Side-chain swaps in a nanobody against the tail terminator

The site on the tail terminator posed a mixed chemical problem. Nonpolar side chains from its helices and a neighboring loop lay among acidic residues, glutamines and an arginine, so a binder had to cover a greasy patch while accommodating the polar groups around it. All structures and binding outcomes described here were computed, not measured.

Target sequence: MFRDYLADQMPGVRVSGDVPAAVPAQLVTIRQVPAGSTDKPRHFGWRRLILRCRHRDGEIAAGGLAETVRDLMVESKYAGLGVRDIDVIGEPGRFDDPDDSTPWFQLTVDALFKSKHTTTTE

Starting nanobody: QVQLQESGGGLVQAGGSLRLSCTTSGRTSSINALSWFRQAPGEEREFVGAIDWEDGKTYYADSVKGRFTISRDNAKNTFYLQMNSLKTEDTAVYYCAAATFIISKRSSRYDYWGQGTQVTVSS

The predicted pose of the binder on its target:
């Protein structure tokens, strides 16, 4: 869902869950993680996503890509994806991967999805 | 800085063809892609298509796919938009824009723009 959305909005950028073996020139990885340590009713149905951005031209370009991704994620609630709300938990910032000398930028987003039925699980 | 200039606009009958040019100058080594946008009166700028500078791959909006072709003349720093089977709804000011980072369908992501060239398709 978010992978296809981001890839459609940024032709030529690879969007994937993992870093491919042959690292693309322009890459965004997106990974779902647990939605923090407190699950209050207002956070029910939220999913936390970590997005990491890498660009062959280095830090400035990777930062620009991350800012574009941030704005696209916020706008996703208007894109017909079943997204009810987006909360940017961590703004784009430099992320140093010990296995990669090229700078990455990371942002963290909480996404609430629309439901076709009432919340039934506890 | 990068400078862009469009040319080739004009009046054309529906079903006709027209070729737009975008000439780039300045620091072209910083360009990752060139994109075409268009804007009809009272509308927002709409993505038309783009070409990746590195691998030459092209991308098109669904509304123009199969009718429009983007190409590059490596020797002239010039990019072309070949528009075939033109329709009255293609009437717009056409802009080229340069991306220093990525191709984006969002016009707000482009720092360098041409002045635009008018294309008018009459029935």
């Amino acid at each position: 869902m978010f992978r296809d959305y981001l890839a459609d909005q940024m032709p030529g950028v690879r969007v994937s869950g993992d870093v491919p073996a042959a690292v693309p020139a322009q890459l965004v990885t997106i990974r779902q993680v647990p939605a923090g340590s407190t699950d209050k009713p207002r956070h029910f149905g939220w999913r936390r996503l970590i997005l990491r951005c890498r660009h062959r031209d280095g830090e400035i370009a990777a930062g620009g890509l991350a800012e574009t991704v941030r704005d696209l994620m916020v706008e996703s609630k208007y894109a017909g994806l079943g997204v009810r709300d987006i909360d940017v938990i961590g703004e784009p910032g430099r992320f140093d991967d010990p296995d990669d000398s090229t700078p990455w930028f990371q942002l963290t987003v909480d996404a609430l999805f629309k439901s076709k039925h009432t919340t039934t699980t506890e | 800085q990068v400078q862009l200039q469009e040319s080739g606009g004009g009046l054309v009958q529906a079903g006709g063809s027209l070729r737009l040019s975008c000439t780039t100058s300045g620091r072209t080594s910083s360009i990752n892609a060139l994109s075409w946008f268009r804007q009809a009166p009272g509308e927002e700028r709409e993505f038309v298509g783009a070409i990746d500078w590195e691998d030459g791959k092209t991308y098109y909006a669904d509304s123009v796919k199969g009718r429009f072709t983007i190409s590059r003349d490596n020797a002239k720093n010039t990019f072309y938009l070949q528009m075939n089977s033109l329709k009255t709804e293609d009437t717009a000011v056409y802009y080229c824009a340069a991306a220093t980072f990525i191709i984006s369908k969002r016009s707000s992501r482009y720092d360098y723009w041409g002045q635009g060239t008018q294309v008018t398709v009459s029935s």

Numbering ran sequentially along each chain, with no antibody scheme. In the starting model, the binder's CDR3 made most of the contacts, with CDR1 and CDR2 contributing the rest. Every swap was made on the working design, the best nanobody at that point.

Trial 1 was N32S/Y59F/I102Q. N32 in CDR1 had hydrogen-bonded to target D57, Y59 in CDR2 had rested on target P11 and G12, and I102 in CDR3 had nestled among target M10, V13, Q26, L65 and T68. Predicted binding suffered. No reliable pose emerged. A polar amide may have suited the greasy patch poorly, but I102Q was not tested alone.

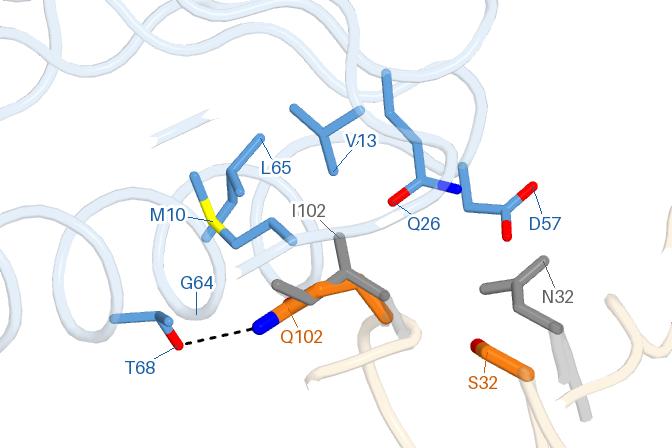
I102Q and N32S, with old side chains gray, new ones orange, and target residues including M10, V13, D57 and L65 blue. Dashes in these pictures mark polar contacts in a single prediction; the text counts only contacts that most of the models share.

Trial 2 was I103S, at a CDR3 residue that lay against target P11. The variant was predicted to underperform the working design. Its placement was uncertain, though a small hydroxyl side chain would plausibly cover the proline ring less well.

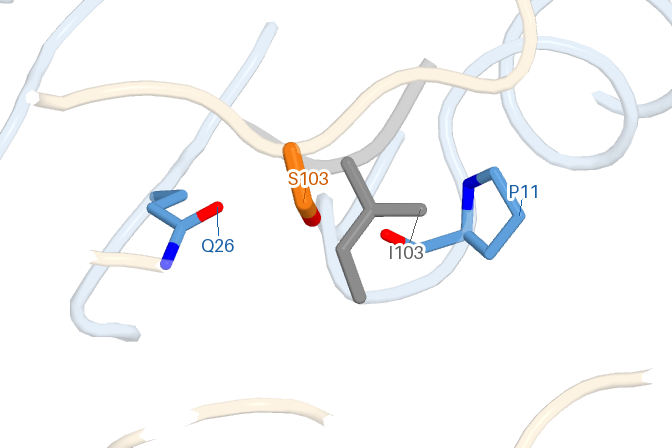
I103S laid onto the earlier design's pose, with target P11 and Q26.

Trial 3, I103A, changed the same contact with target P11. The modelled interaction suffered, again without a dependable pose. Since alanine is nonpolar, the two results suggested that lost bulk mattered, beyond any cost of serine's polarity.

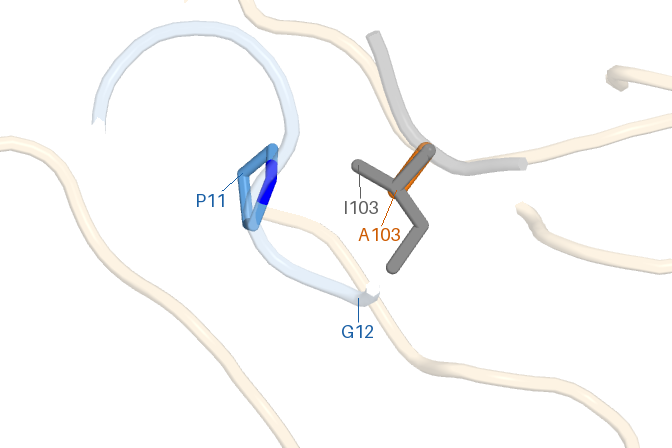
I103A with target P11 and G12.

Trial 4 was N32D/F101V/R106Y. N32 had bonded to target D57. In CDR3, F101 had made a backbone hydrogen bond to target H55 and covered I60, A61 and G64, while R106 had hydrogen-bonded to target Q9, touched L72 and formed a salt bridge with E75. Computed binding declined, and the new contacts could not be assigned. Repulsion between aspartates, a smaller nonpolar surface and the lost salt bridge were all possible causes.

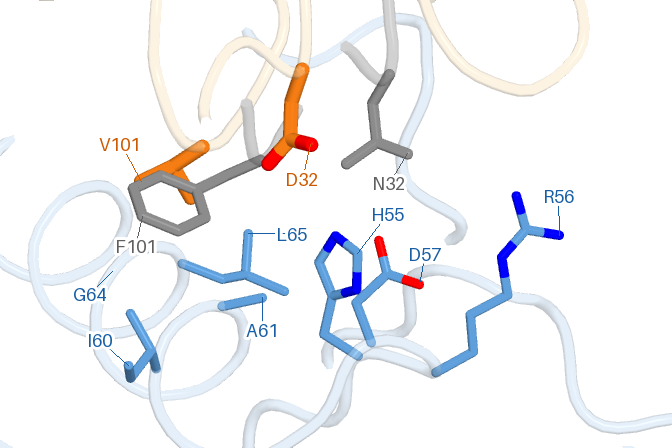
F101V and N32D with target H55, D57, I60, A61 and G64.

Trial 5, N32Q/Y59F/R106Y, altered the partners of target D57, of P11 and G12, and of Q9, L72 and E75, respectively. In the prediction, it fell short of the working design. There was no trustworthy pose. As in trial 4, the positive charge facing target E75 was gone, a plausible cost that could not be separated from the other swaps.

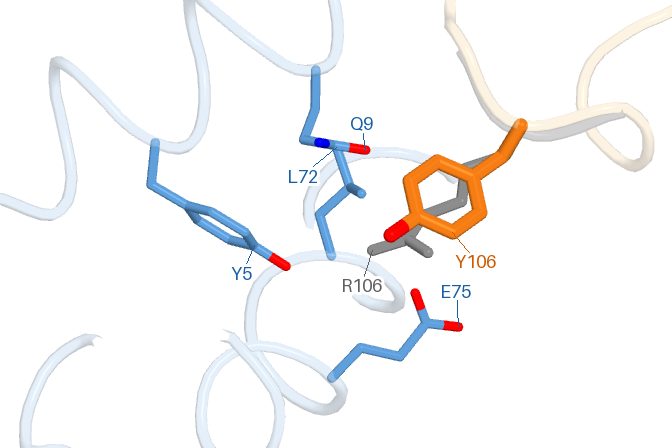
R106Y laid onto the earlier design's pose, with target Y5, Q9, L72 and E75.

Trial 6 was F101L/K105Y/R109S, all in CDR3. F101 had contacted target H55, I60, A61 and G64. K105 had formed a salt bridge with target D8, hydrogen-bonded to the backbones of D8 and Q9, and leaned on P11. R109 had touched target T68 and paired with D71. The predicted interaction weakened, and its geometry was unresolved. Removing two positive charges from an acidic surface may have contributed.

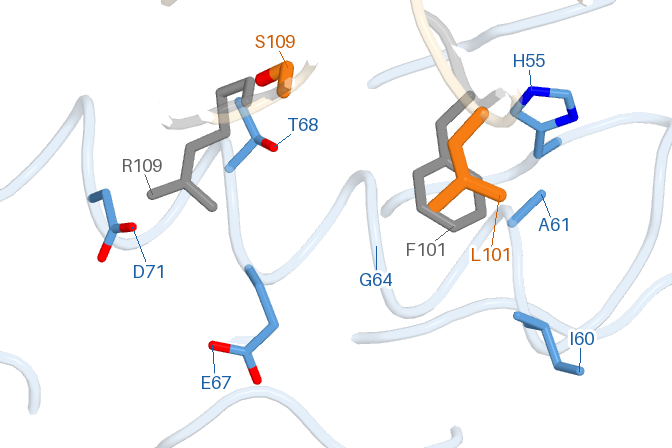
F101L and R109S with target H55, I60, A61, T68 and D71.

Trial 7 was D52E/G56D/I102Y. In CDR2, D52 had only grazed target Q26 and G56 had no lasting contact, while I102 occupied the nonpolar patch. Binding was predicted to suffer. Without a settled pose, the effect of the CDR2 acids could not be told from that of the tyrosine.

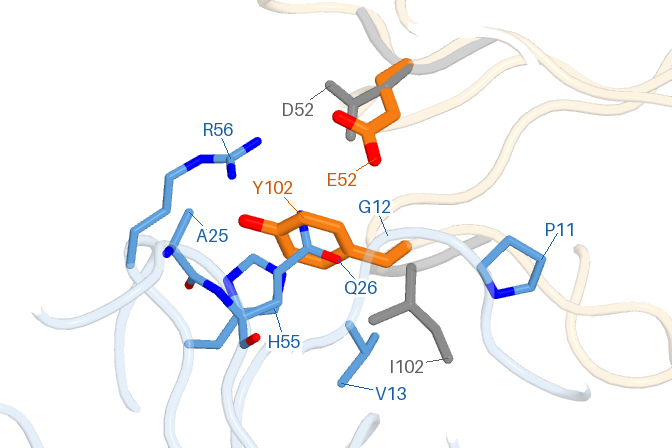
I102Y and D52E laid onto the earlier design's pose, with target V13, Q26, H55 and R56.

Trial 8 was S104T, still on the starting sequence, at a CDR3 serine that brushed target Q9. The variant outperformed the working design in the prediction and replaced it. T104 hydrogen-bonded to the backbone of target Q9, and binder R106 gained packing against target E75. Threonine keeps the hydroxyl and adds a methyl branch, which probably helped orient it and steady the loop.

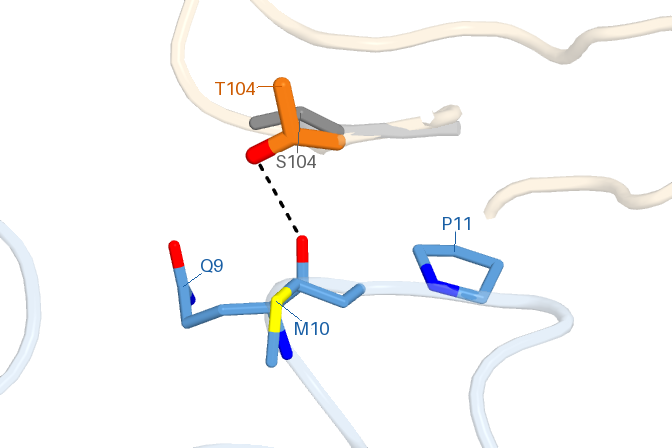
S104T with target Q9, M10 and P11.

Trial 9 was E54L, at a CDR2 glutamate lying against target R56. The computed interaction suffered greatly, leaving no credible pose. Leucine offers packing but no charge, so an acid beside that arginine was probably important.

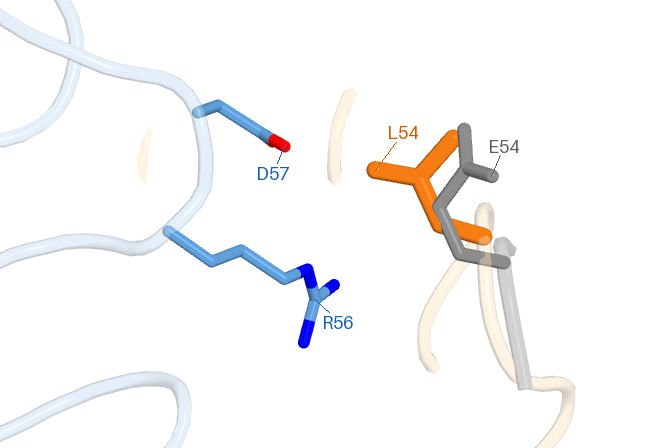
E54L with target R56 and D57.

Trial 10 was I102Y/I103Y/T104S. I102 had touched target M10, L65 and T68, I103 had covered target P11, and T104 had bonded to the target's Q9 backbone. Predicted binding fell sharply. The new contacts were uncertain. Adjacent tyrosines may have crowded the interface, and the helpful threonine had also been removed.

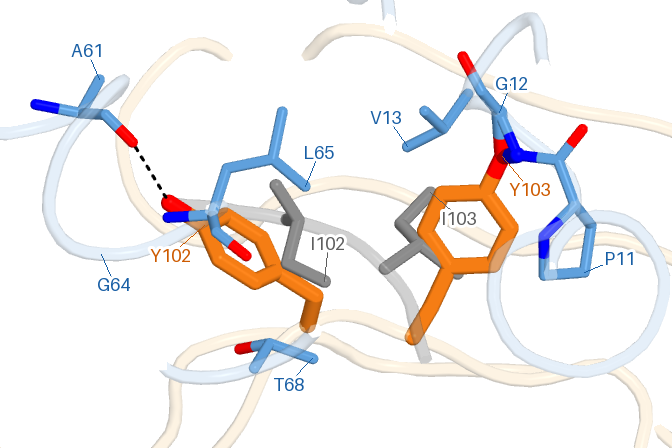
I102Y and I103Y with target P11, V13, L65 and T68.

Trial 11 was R106N. The arginine had hydrogen-bonded to target Y5 and Q9, lain along L72 and E75, and formed a salt bridge with E75. The variant was predicted to underperform the working design by a wide margin. It could not be placed reliably, but a short, neutral amide presumably lacked both the reach and the charge for those contacts.

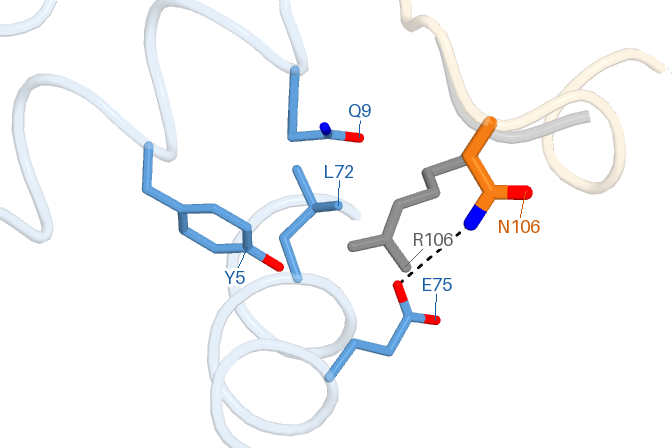
R106N with target Y5, Q9, L72 and E75.

Trial 12 was K105F, replacing the lysine that paired with target D8 and contacted Q9 and P11. The modelled interaction suffered badly, with no clear pose. A phenyl ring can supply neither a salt bridge nor a side-chain hydrogen bond to D8, which likely explained the loss.

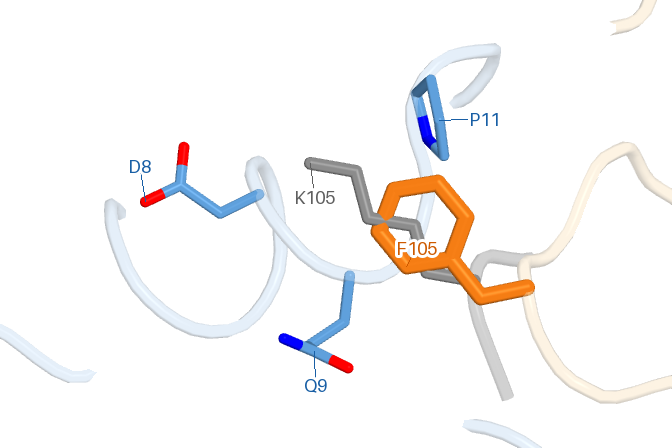
K105F with target D8, Q9 and P11.

Trial 13 was D52H/I103Y/K105R. In the working design, D52 now formed a salt bridge with target R56, I103 covered target P11, and K105 engaged target D8, Q9 and P11. Computed binding was much worse, and no convincing arrangement was found. Arginine preserved the charge at 105, so its shape or either accompanying swap could have been responsible.

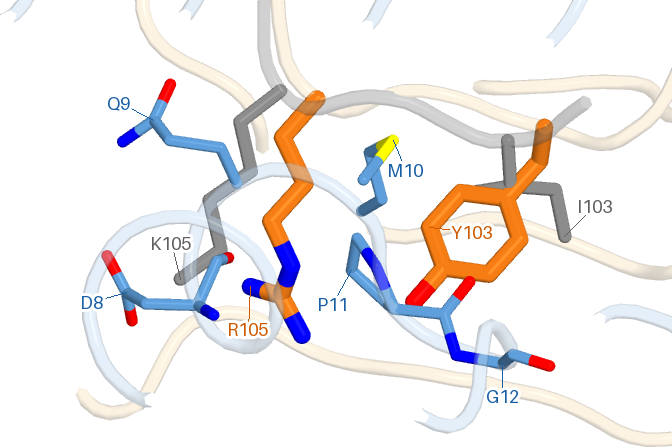
K105R and I103Y laid onto the earlier design's pose, with target D8, Q9 and P11.

Trial 14 was N32H/L34M/D52N. N32 by then only skimmed target D57, L34 in CDR1 had no persistent target contact, and D52 paired with target R56. The variant was predicted to outperform the working design, and all three swaps were carried forward. H32 and N52 lightly touched target Q26, while M34 made no steady contact. These contacts did not explain the gain, which came despite a lost salt bridge.

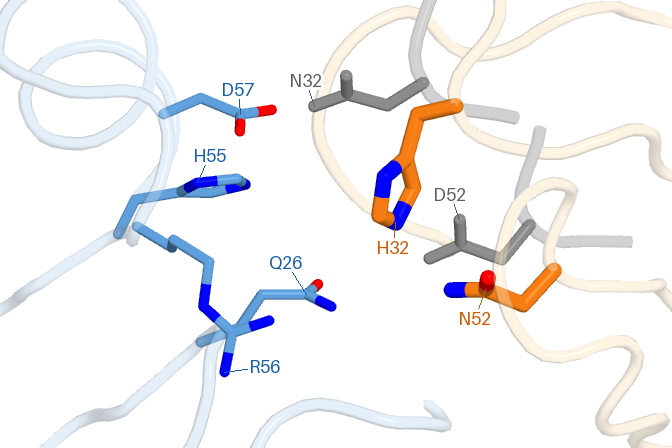
D52N and N32H with target Q26, H55, R56 and D57.

Trial 15 was I102F/R109N. I102 had sat against target M10, V13, L65 and T68, and R109 had both touched and hydrogen-bonded to target T68. The predicted interaction benefited, and this became the working design. F102 lay on target G64, L65 and T68, N109 kept the T68 contacts, and binder R106 gained packing on target D71. A flat, nonpolar ring may have suited the helix surface left open by glycine, although neither swap was isolated.

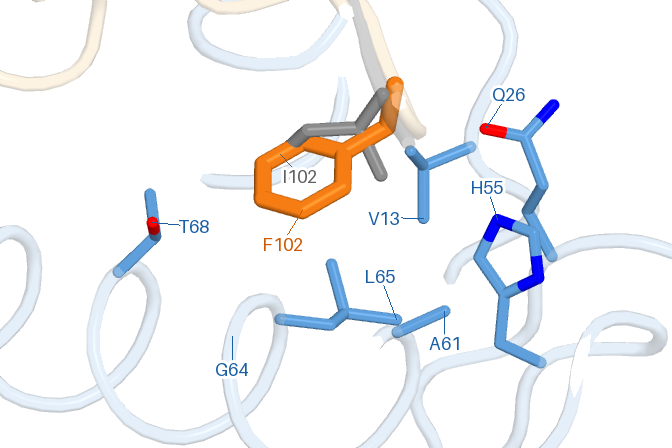
I102F with target V13, G64, L65 and T68.

Trial 16, I103A/T104S/K105F, changed the stretch that covered target P11, bonded to the Q9 backbone and paired with D8. Predicted binding suffered heavily, and no firm pose remained. Each new residue had already fared worse in a single-swap comparison, so the costs probably combined.

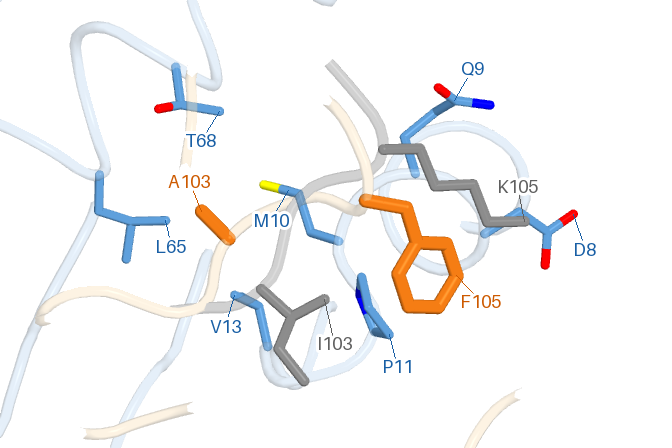
K105F and I103A with target D8, Q9, M10 and P11.

The best design overall came from trial 15. It carried N32H/L34M/D52N/I102F/S104T/R109N, had a confidently modelled interface, and was predicted to bind far better than the start.

Final nanobody: QVQLQESGGGLVQAGGSLRLSCTTSGRTSSIHAMSWFRQAPGEEREFVGAINWEDGKTYYADSVKGRFTISRDNAKNTFYLQMNSLKTEDTAVYYCAAATFFITKRSSNYDYWGQGTQVTVSS

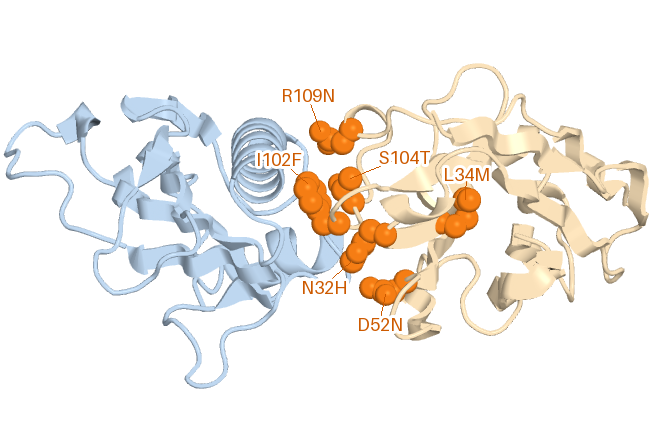
The whole final complex, with the target pale blue, the binder pale orange, and side chains that differ from the start as orange spheres.

The predictions favored a CDR3 with a nonpolar stretch followed by polar and positive anchors. Binder F101 covered target I60 and A61, F102 covered target G64, L65 and T68, and I103 joined Y59 against target P11. Threonine was preferred to serine at 104, beside the target's Q9 backbone. Long, positive side chains suited the target's acids, with binder K105 meeting D8 and binder R106 meeting D71 and E75. In CDR2, acidic E54 formed a salt bridge with target R56. Charge appeared dispensable at binder positions 52 and 109, where the final design had asparagines.

The clearest things to avoid, according to single-swap predictions, were shrinking I103 and replacing E54, K105 or R106 with neutral residues. Smaller side chains at 101, glutamine or tyrosine at 102, and tyrosine at 103 also appeared only in poorer designs, but always alongside other swaps, so the case against them was weaker.